# Fitting a nanobody to an archaeal phosphoesterase

How can a binder grip a surface where acidic side chains sit beside exposed backbone and small nonpolar patches? This site on an archaeal phosphoesterase has all three, and any polar group covered by a binder must give up some of its water.

Target sequence: MPTELALVSDTHVPGRASSIPEWIREKVEAADHTVHAGDFDAPETLELVESLAGGSEQFTGVRGNVDGVRVDLPEVATVTVEGVTFVVTHGTGPRAGYAERVAGIVHEEGGPDAVGISGHTHDPMDDVVDGVRLLNPGSATGANPDDDETMLTVRVDDGEMEVRLHRE

Starting nanobody: EVQLVESGGGLVQPGGSLRLSCAASGFTISRAKMSWVRQAPGKGLEWIGRIYVSGSTKYNPSLKSLVTISRDNSKNTLYLQMNSLRAEDTATYYCATIRLTPTGELMTYWGQGTTVTVSS

A model of the two together, with the target as the first chain:
């Protein structure tokens, strides 16, 4: 039976968007596990996303650059699904060198075969950088500077991974 | 310690109905996403449906007119109601849940299954 992950990031509620879109909420609820790559904005937004996912055992999150101390999450987290290790890091720092910076963190934390999940740019990405596969779900709320509400789903089945971008 | 125990299987005539139970222990069922899955003899696993924390449900489109998933949170028990049973519904039926371990691994927990035989 395949395992489905919902990957979301950069919700920015309430600072840049009023609410999480219903279609995003539905996909988070439907998935087996939810990963949020940072920039919740408020601790209430963290609580909402974790609750939609089903609780702490169905949720992995990291702190982003706009998140205050009340967003009580690590800067890096890992989750392993059917032998695939995902390293989650927001990618805080300059836009220049972003992908290489994230790839370095992912390789250091998870080894040569780990898959990275990051945010920060609000720009969805599925690419290989320095031999590391990097996934960025973009902004779930379409927060500035982005135009579109986006997320990724990842289906893992017997060590094989299928990534889908969802955009509205 | 997470445990799932299915019951209520048995022999049923074609066109009949049956309700299966999945008793859960070691976690609170109302805070979990719970699934039903079946395996016919000599076949692969077939997903039946899921109940979410909210109580909403989603079904395999090929089965959705035949099955209903529900739960009783006071008994920590998941149910599968099956109607208009056919010989092809003969299978072992499992409940399952996916949970994050303390070491960061997503693990699927299965019951031992209950067998339904549809035969005249």
């Amino acid at each position: 039976m395949p395992t489905e992950l919902a990957l979301v990031s950069d919700t920015h509620v309430p600072g840049r968007a009023s609410s999480i879109p219903e279609w995003i909420r539905e996909k988070v609820e439907a998935a087996d596990h939810t990963v949020h790559a940072g920039d919740f904005d408020a601790p209430e937004t963290l609580e909402l996303v974790e609750s939609l996912a089903g609780g702490s055992e169905q949720f992995t999150g990291v702190r982003g650059n706009v998140d205050g101390v009340r967003v009580d999450l690590p800067e890096v987290a890992t989750v392993t699904v059917e032998g695939v290790t995902f390293v989650v890091t927001h990618g805080t720092g300059p836009r220049a060198g972003y992908a290489e910076r994230v790839a370095g963190i992912v390789h250091e934390e998870g080894g040569p075969d780990a898959v990275g999940i990051s945010g920060h740019t609000h720009d969805p990405m599925d690419d290989v950088v320095d031999g590391v596969r990097l996934l960025n779900p973009g902004s779930a709320t379409g927060a500035n500077p982005d135009d579109d509400e986006t997320m990724l789903t990842v289906r893992v089945d017997d060590g094989e991974m299928e990534v889908r971008l969802h955009r509205e | 310690e997470v445990q799932l125990v299915e019951s209520g299987g048995g022999l049923v005539q074609p066109g009949g109905s049956l309700r299966l139970s999945c008793a859960a222990s070691g976690f609170t069922i109302s805070r979990a996403k719970m699934s039903w899955v079946r395996q016919a003899p000599g076949k692969g696993l077939e997903w039946i449906g899921r109940i979410y924390v909210s109580g909403s449900t989603k079904y395999n489109p090929s089965l959705k007119s035949l099955v209903t998933i529900s739960r009783d949170n006071s008994k920590n028990t998941l149910y599968l109601q099956m109607n208009s049973l056919r010989a092809e519904d003969t299978a072992t039926y499992y409940c399952a849940t996916i949970r994050l371990t303390p070491t960061g691994e997503l693990m699927t927990y299965w019951g031992q299954g209950t067998t339904v035989t549809v035969s005249s």

The complexes described here are computer models, and every binding outcome is a prediction drawn from them, with nothing measured.

At the start, the binder's CDR1 and CDR2 loops meet the target around Glu29 and Ala30, while CDR3 forms backbone hydrogen bonds with target Glu57 and Thr80. Each candidate carries mutations in the binder and is compared with the parent sequence, the best design so far.

## Y52D

Binder Tyr52, in CDR2, rests against target Glu29 and Ala30. True or false: Y52D is predicted to bind less tightly than the parent sequence?

True, by a wide margin, and it is dropped. No reliable pose emerges. Trading an aromatic surface for a negative charge beside a glutamate may be more than this interface can bear.

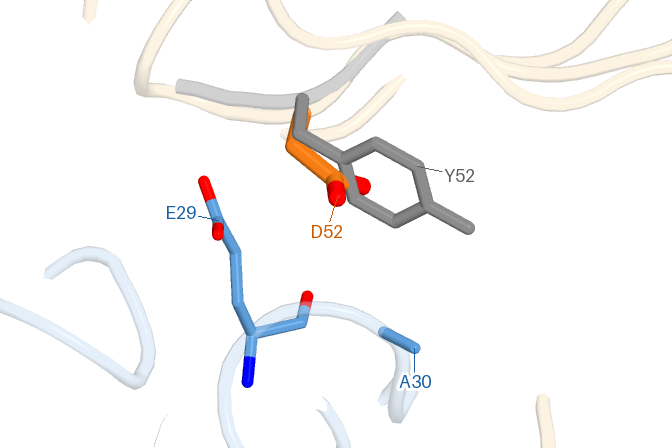
Y52D is overlaid on the earlier pose, with the old side chain gray, the new one orange, and target Glu29 and Ala30 blue. In every panel, a dashed line is a polar contact in that particular model; only those that persist from model to model count as bonds in the text.

## R99V

Binder Arg99, in CDR3, forms a salt bridge with target Glu57. Does R99V make a better, worse or equivalent binder?

A far worse one in the prediction, so arginine stays. The complex has no dependable arrangement. Short, beta-branched valine presumably offers nothing to replace the salt bridge.

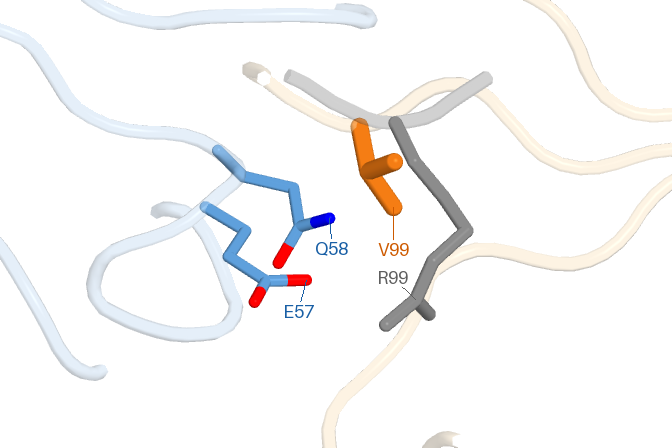
R99V is shown beside target Glu57 and Gln58.

## A32S

Binder Ala32, in CDR1, has no consistent target contact. Is A32S an improvement?

No, predicted binding is on par, and alanine stays. Ser32 grazes target Gln58, and binder Leu100 gains contact with target Val79. The hydroxyl seems too peripheral to matter.

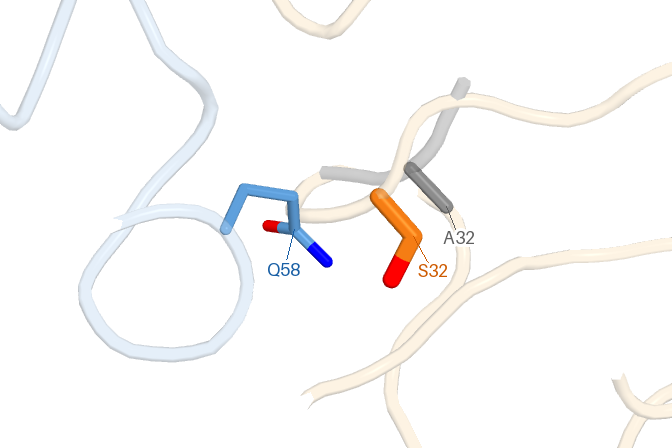
A32S is shown beside target Gln58.

## R99L

Leucine now replaces binder Arg99, the salt-bridge partner of target Glu57. Does R99L raise, lower or preserve binding?

It raises predicted binding and joins the parent sequence. Leu99 only brushes target Glu57 and Gln58, while binder Trp110 takes over from Val37 against target Met1. The salt bridge appears dispensable. Leucine may suit the loop better than valine because it branches farther from the backbone, though its light contacts do not explain the gain.

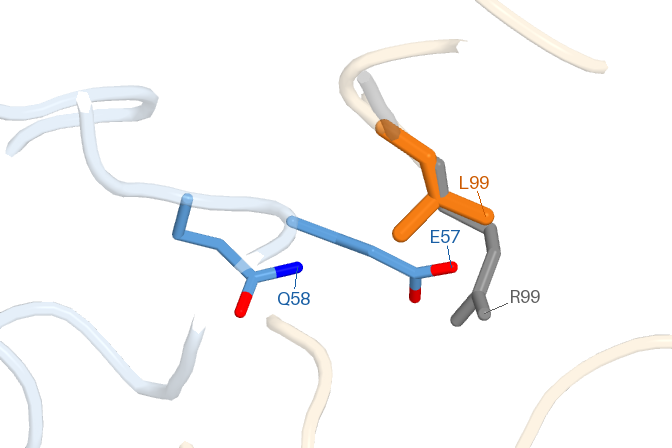
R99L is shown beside target Glu57 and Gln58.

## Y52D

With Leu99 in place, binder Tyr52 leans on target Ala30. Would Y52D make a stronger or weaker candidate here?

Stronger, the prediction suggests, and it is kept. Asp52 lies against target Glu29, an acidic pairing that does not explain the gain. Only position 99 differs from the earlier attempt, so CDR3 may alter how CDR2 settles on the target.

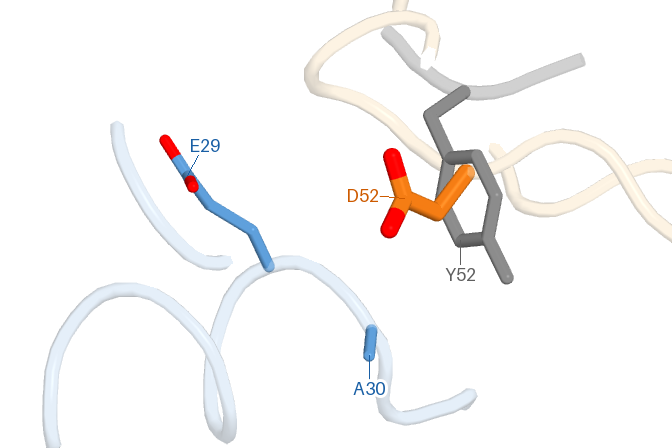
Y52D is shown beside target Glu29 and Ala30.

## A32G+D52Y

Binder Ala32 grazes target Gln58, and binder Asp52 meets target Glu29. True or false: A32G+D52Y is expected to bind less tightly?

True, and neither mutation is kept. Gly32 skims target Gly54 and Gln58, while Tyr52 covers target Glu29 and Ala30. Contacts increase without benefit. Glycine may loosen CDR1, or tyrosine may fit this parent sequence less well, and the pair cannot tell us which.

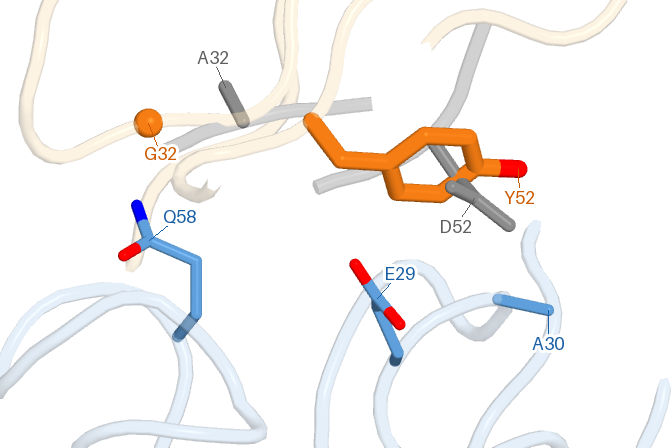
A32G+D52Y is shown with target Glu29, Ala30 and Gln58.

## V53A

Binder Val53, in CDR2, sits against target Gly54. Is V53A better, worse or equivalent?

Much worse in predicted binding, so valine stays. Ala53 hardly reaches that glycine. Because glycine has no side chain to extend toward a partner, the binder probably has to supply the reach.

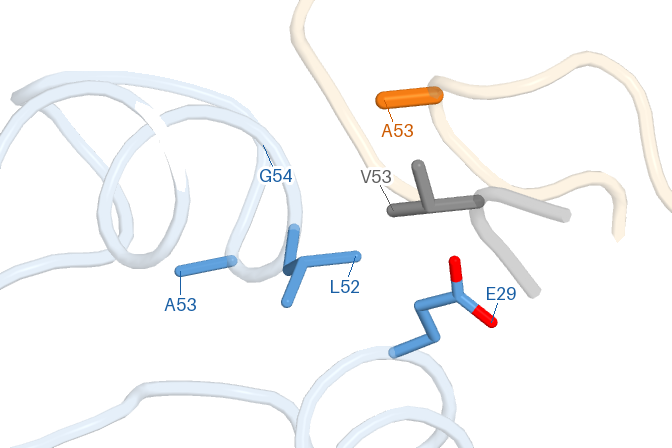
V53A is shown with target Glu29, Leu52, Ala53 and Gly54.

## D52Y+I98T

Binder Asp52 touches target Glu29, while Ile98 in CDR3 nestles against target Met1, Thr3 and Asp32. Is D52Y+I98T an improvement?

No, it is computed to be on par, and the parent sequence stands. Tyr52 meets target Glu29 and Ala30, and the smaller Thr98 retains only target Asp32. The mutations could each be neutral here, or could offset one another.

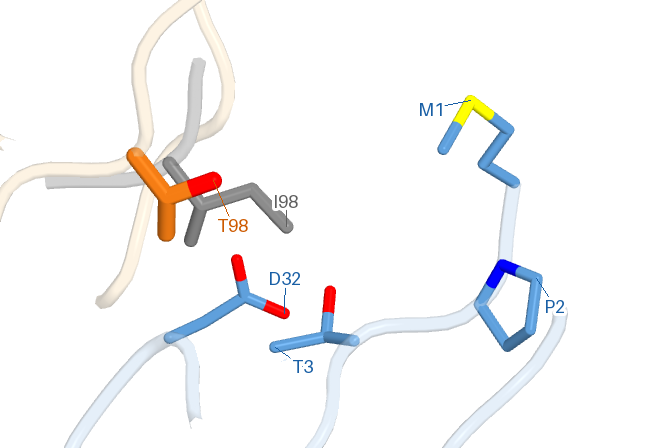
I98T is shown with target Met1, Pro2, Thr3 and Asp32.

## I98P

Proline replaces binder Ile98, which contacts target Met1, Thr3 and Asp32. Does I98P raise, lower or preserve binding?

It sharply lowers predicted binding and is discarded. Pro98 keeps only target Asp32, binder Leu106 loses target Val79, and binder Asp52 sits near the like charge of target Glu29. The threonine candidate sheds the same packing without such a penalty, which suggests that proline's rigid backbone or missing amide hydrogen matters.

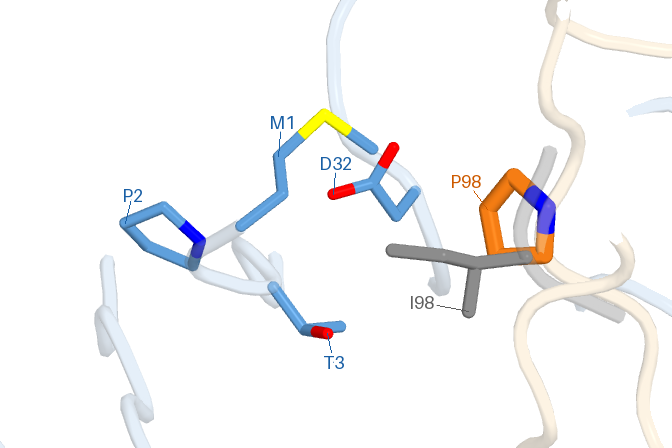
I98P is shown with target Met1, Pro2, Thr3 and Asp32.

## L99H+L106F

In CDR3, Leu99 brushes target Glu57 and Gln58. Leu106 fits against target His33, Val79 and Val81 and shares a backbone hydrogen bond with target Thr80. Would L99H+L106F be stronger or weaker?

Far weaker, by prediction, and it is set aside. No trustworthy pose is found. Phenylalanine may crowd the space that Leu106 fills, but histidine could equally be responsible.

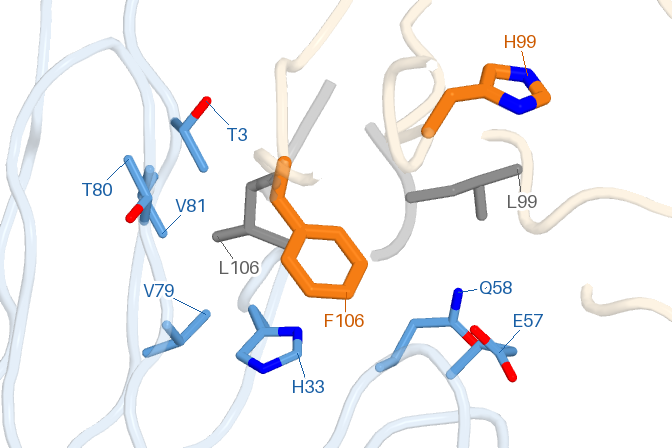
L99H+L106F is shown with target residues including His33, Glu57, Val79, Thr80 and Val81.

## I98K+M107V

Binder Ile98 contacts target Met1, Thr3 and Asp32, whereas Met107, also in CDR3, has no lasting target contact. True or false: I98K+M107V is predicted to bind less tightly?

False; modelled binding is tighter, and both mutations carry forward. Lys98 lies along target Thr3 and Asp32, hydrogen-bonds to Thr3 and makes a backbone hydrogen bond to target Gln58. Binder Lys33 also gains contacts, while Val107 stays clear of the target. A long chain with a positive tip plausibly suits this acidic corner, although an indirect contribution from M107V cannot be excluded.

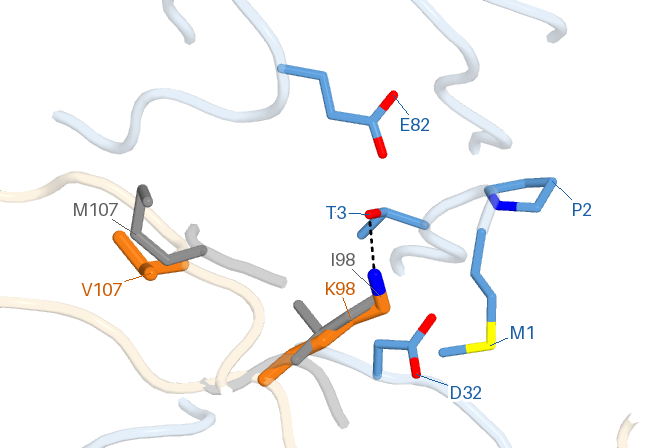
I98K+M107V is shown with target Met1, Pro2, Thr3, Asp32 and Glu82.

## K58A+E105T

Binder Lys58, in CDR2, makes no regular target contact, and Glu105, in CDR3, just reaches target Thr80. Is K58A+E105T better, worse or equivalent?

Better in predicted binding, and both are adopted. Ala58 and Thr105 add no direct contacts. Elsewhere, binder Arg31 meets target Gly54, and binder Lys33 leaves target Val28 and Glu29 for a salt bridge with target Asp32. The benefit may come from this rearrangement, but cannot be assigned to either mutation.

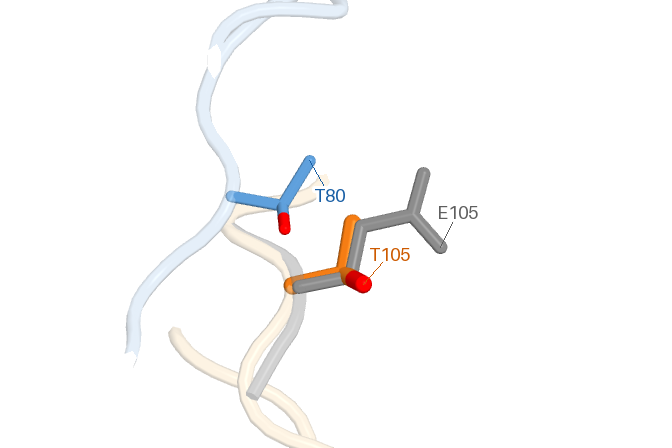
E105T is shown beside target Thr80.

## R31S+L100H

Binder Arg31, in CDR1, touches target Gly54. Leu100, in CDR3, presses against target His33 and Glu57 and bonds to the latter backbone to backbone. Is R31S+L100H an improvement?

No, the prediction is a large step backward, and neither is retained. No convincing pose remains. Polar histidine may fit poorly in leucine's place, though losing arginine's reach could also matter.

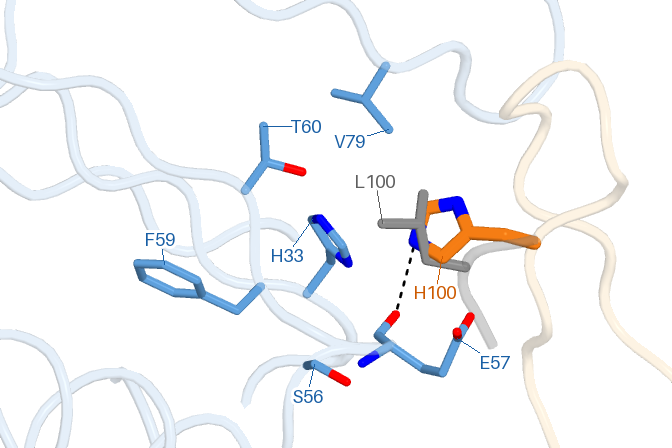
L100H is shown with target His33, Ser56, Glu57, Phe59, Thr60 and Val79.

## V53T+L99D

Binder Val53 rests on target Gly54, and binder Leu99 now rests on target Glu57. Does V53T+L99D raise, lower or preserve binding?

It lowers predicted binding, so the parent sequence stands. Thr53 keeps the glycine contact and adds a hydrogen bond to its backbone, but Asp99 brings negative charge close to target Glu57. Binder Arg31 gains a salt bridge to that glutamate as binder Lys33 loses its own to target Asp32. Repulsion is a plausible cause, though it is not tested alone.

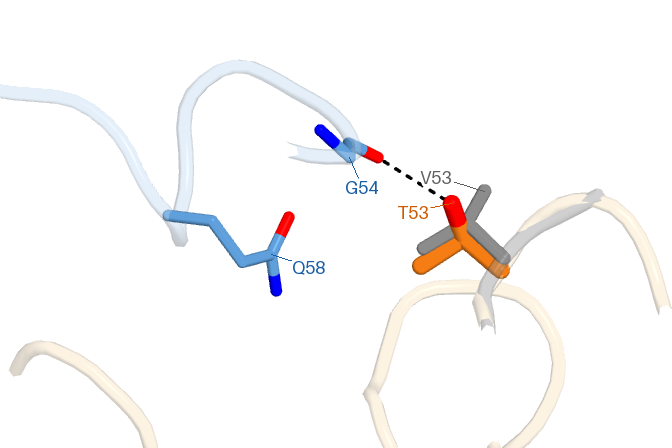
V53T is shown near target Gly54 and Gln58, with the old binder overlaid on the new pose.

## D52Y

Binder Asp52 now contacts both target Glu29 and Ala30. Would D52Y alone give a stronger or weaker candidate?

Weaker, according to the prediction, so aspartate stays. Tyr52 touches the same residues, but binder Lys33 trades its salt bridge with target Asp32 for bonds to the target backbone, and binder Arg31 leaves target Gly54. In this setting, the larger ring may keep CDR1 from its better placement.

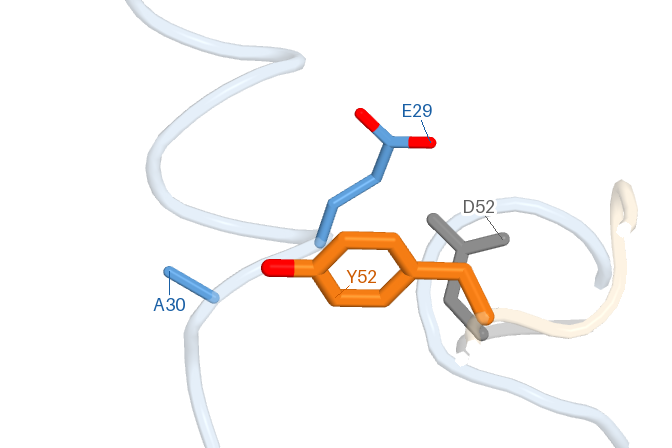
D52Y is shown near target Glu29 and Ala30, with the old binder overlaid on the new pose.

## D52Y+L99R

Binder Asp52 lies against target Glu29 and Ala30, and binder Leu99 against target Glu57. True or false: D52Y+L99R is expected to bind less tightly?

True, much less tightly in the prediction, and it is dropped. Arg99 recovers its salt bridge to target Glu57 and Tyr52 keeps both neighbours, while CDR1 loses the same contacts as with D52Y alone. The deeper fall suggests that arginine adds a cost, perhaps because an exposed salt bridge poorly repays the immobilizing of a long side chain.

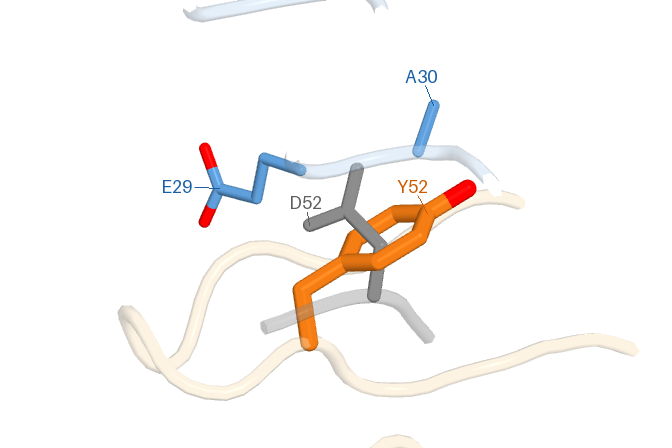
D52Y is shown beside target Glu29 and Ala30.

## A58K+K98P

Binder Ala58 has no steady partner on the target. Binder Lys98 contacts target Thr3 and Asp32 and now forms a salt bridge with target Glu82. Is A58K+K98P better, worse or equivalent?

Far worse in computed binding, and neither is kept. Pro98 retains only target Asp32, and binder Lys33 loses its salt bridge too. The earlier I98P result makes proline the likelier cause, though A58K may contribute.

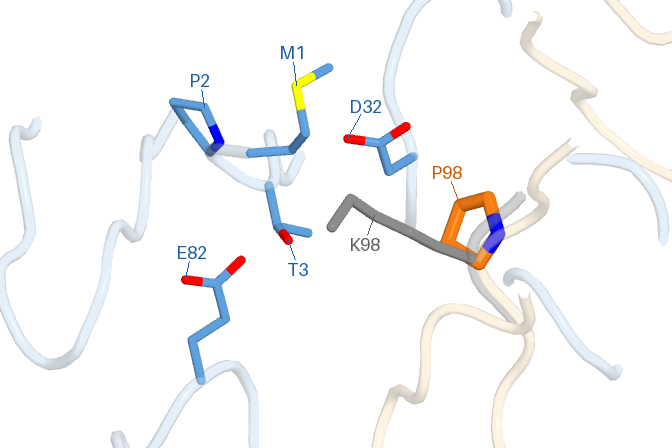
K98P is shown with target Met1, Pro2, Thr3, Asp32 and Glu82.

## V53K

Lysine replaces binder Val53, which sits against target Gly54. Is V53K an improvement?

No, predicted binding is about equal, and valine remains. Lys53 lies along target Glu29 and Ala53 and hydrogen-bonds to the backbone of target Val28, Ala31 and Ala53. These contacts apparently compensate for valine's packing in a way that alanine cannot.

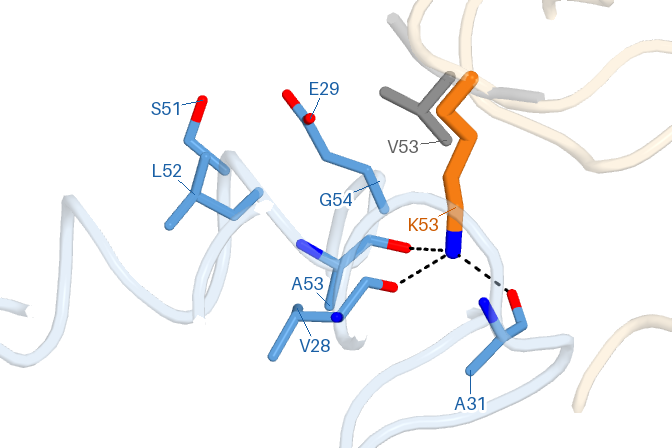
V53K is shown with target residues including Val28, Glu29, Ala31, Ala53 and Gly54.

## What this target wants from a binder

The best design carries Y52D+K58A+I98K+R99L+E105T+M107V. It is predicted to bind far better than the starting nanobody, with a confidently modelled interface.

Final sequence: EVQLVESGGGLVQPGGSLRLSCAASGFTISRAKMSWVRQAPGKGLEWIGRIDVSGSTAYNPSLKSLVTISRDNSKNTLYLQMNSLRAEDTATYYCATKLLTPTGTLVTYWGQGTTVTVSS

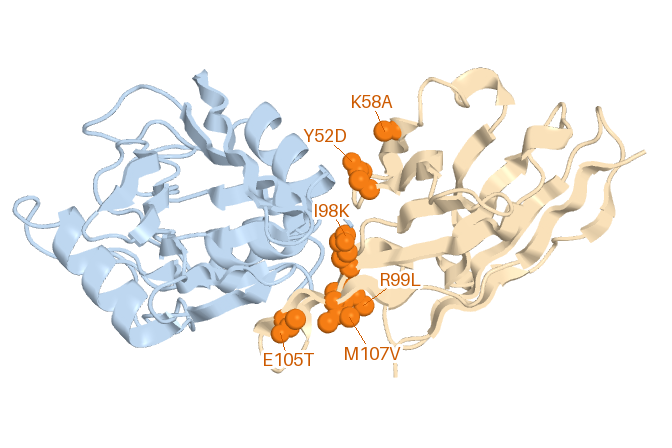
The final complex is shown with the target pale blue, the binder pale orange and the side chains that differ from the start as orange spheres.

The predictions favor an interface built on CDR3. Binder Leu100 pairs its backbone with target Glu57, and binder Gly104 and Leu106 pair theirs with target Thr80, while both leucines cover target His33. At binder position 98, the best design uses lysine to reach target Thr3, Asp32 and Glu82. At position 99, leucine is favored over both arginine and valine.

In the other loops, the favored arrangement joins binder Lys33 to target Asp32. Binder position 53 needs more reach than alanine offers, and either valine or lysine serves. Aspartate is favored at position 52 with Leu99 present, but tyrosine is favored in the starting design with Arg99.

The predictions argue against proline at binder position 98. On the weaker evidence of paired mutations, they also discourage aspartate or histidine at 99, histidine at 100 and phenylalanine at 106. Even on this acidic surface, they favor a positive charge only where the side chain carrying it also fits.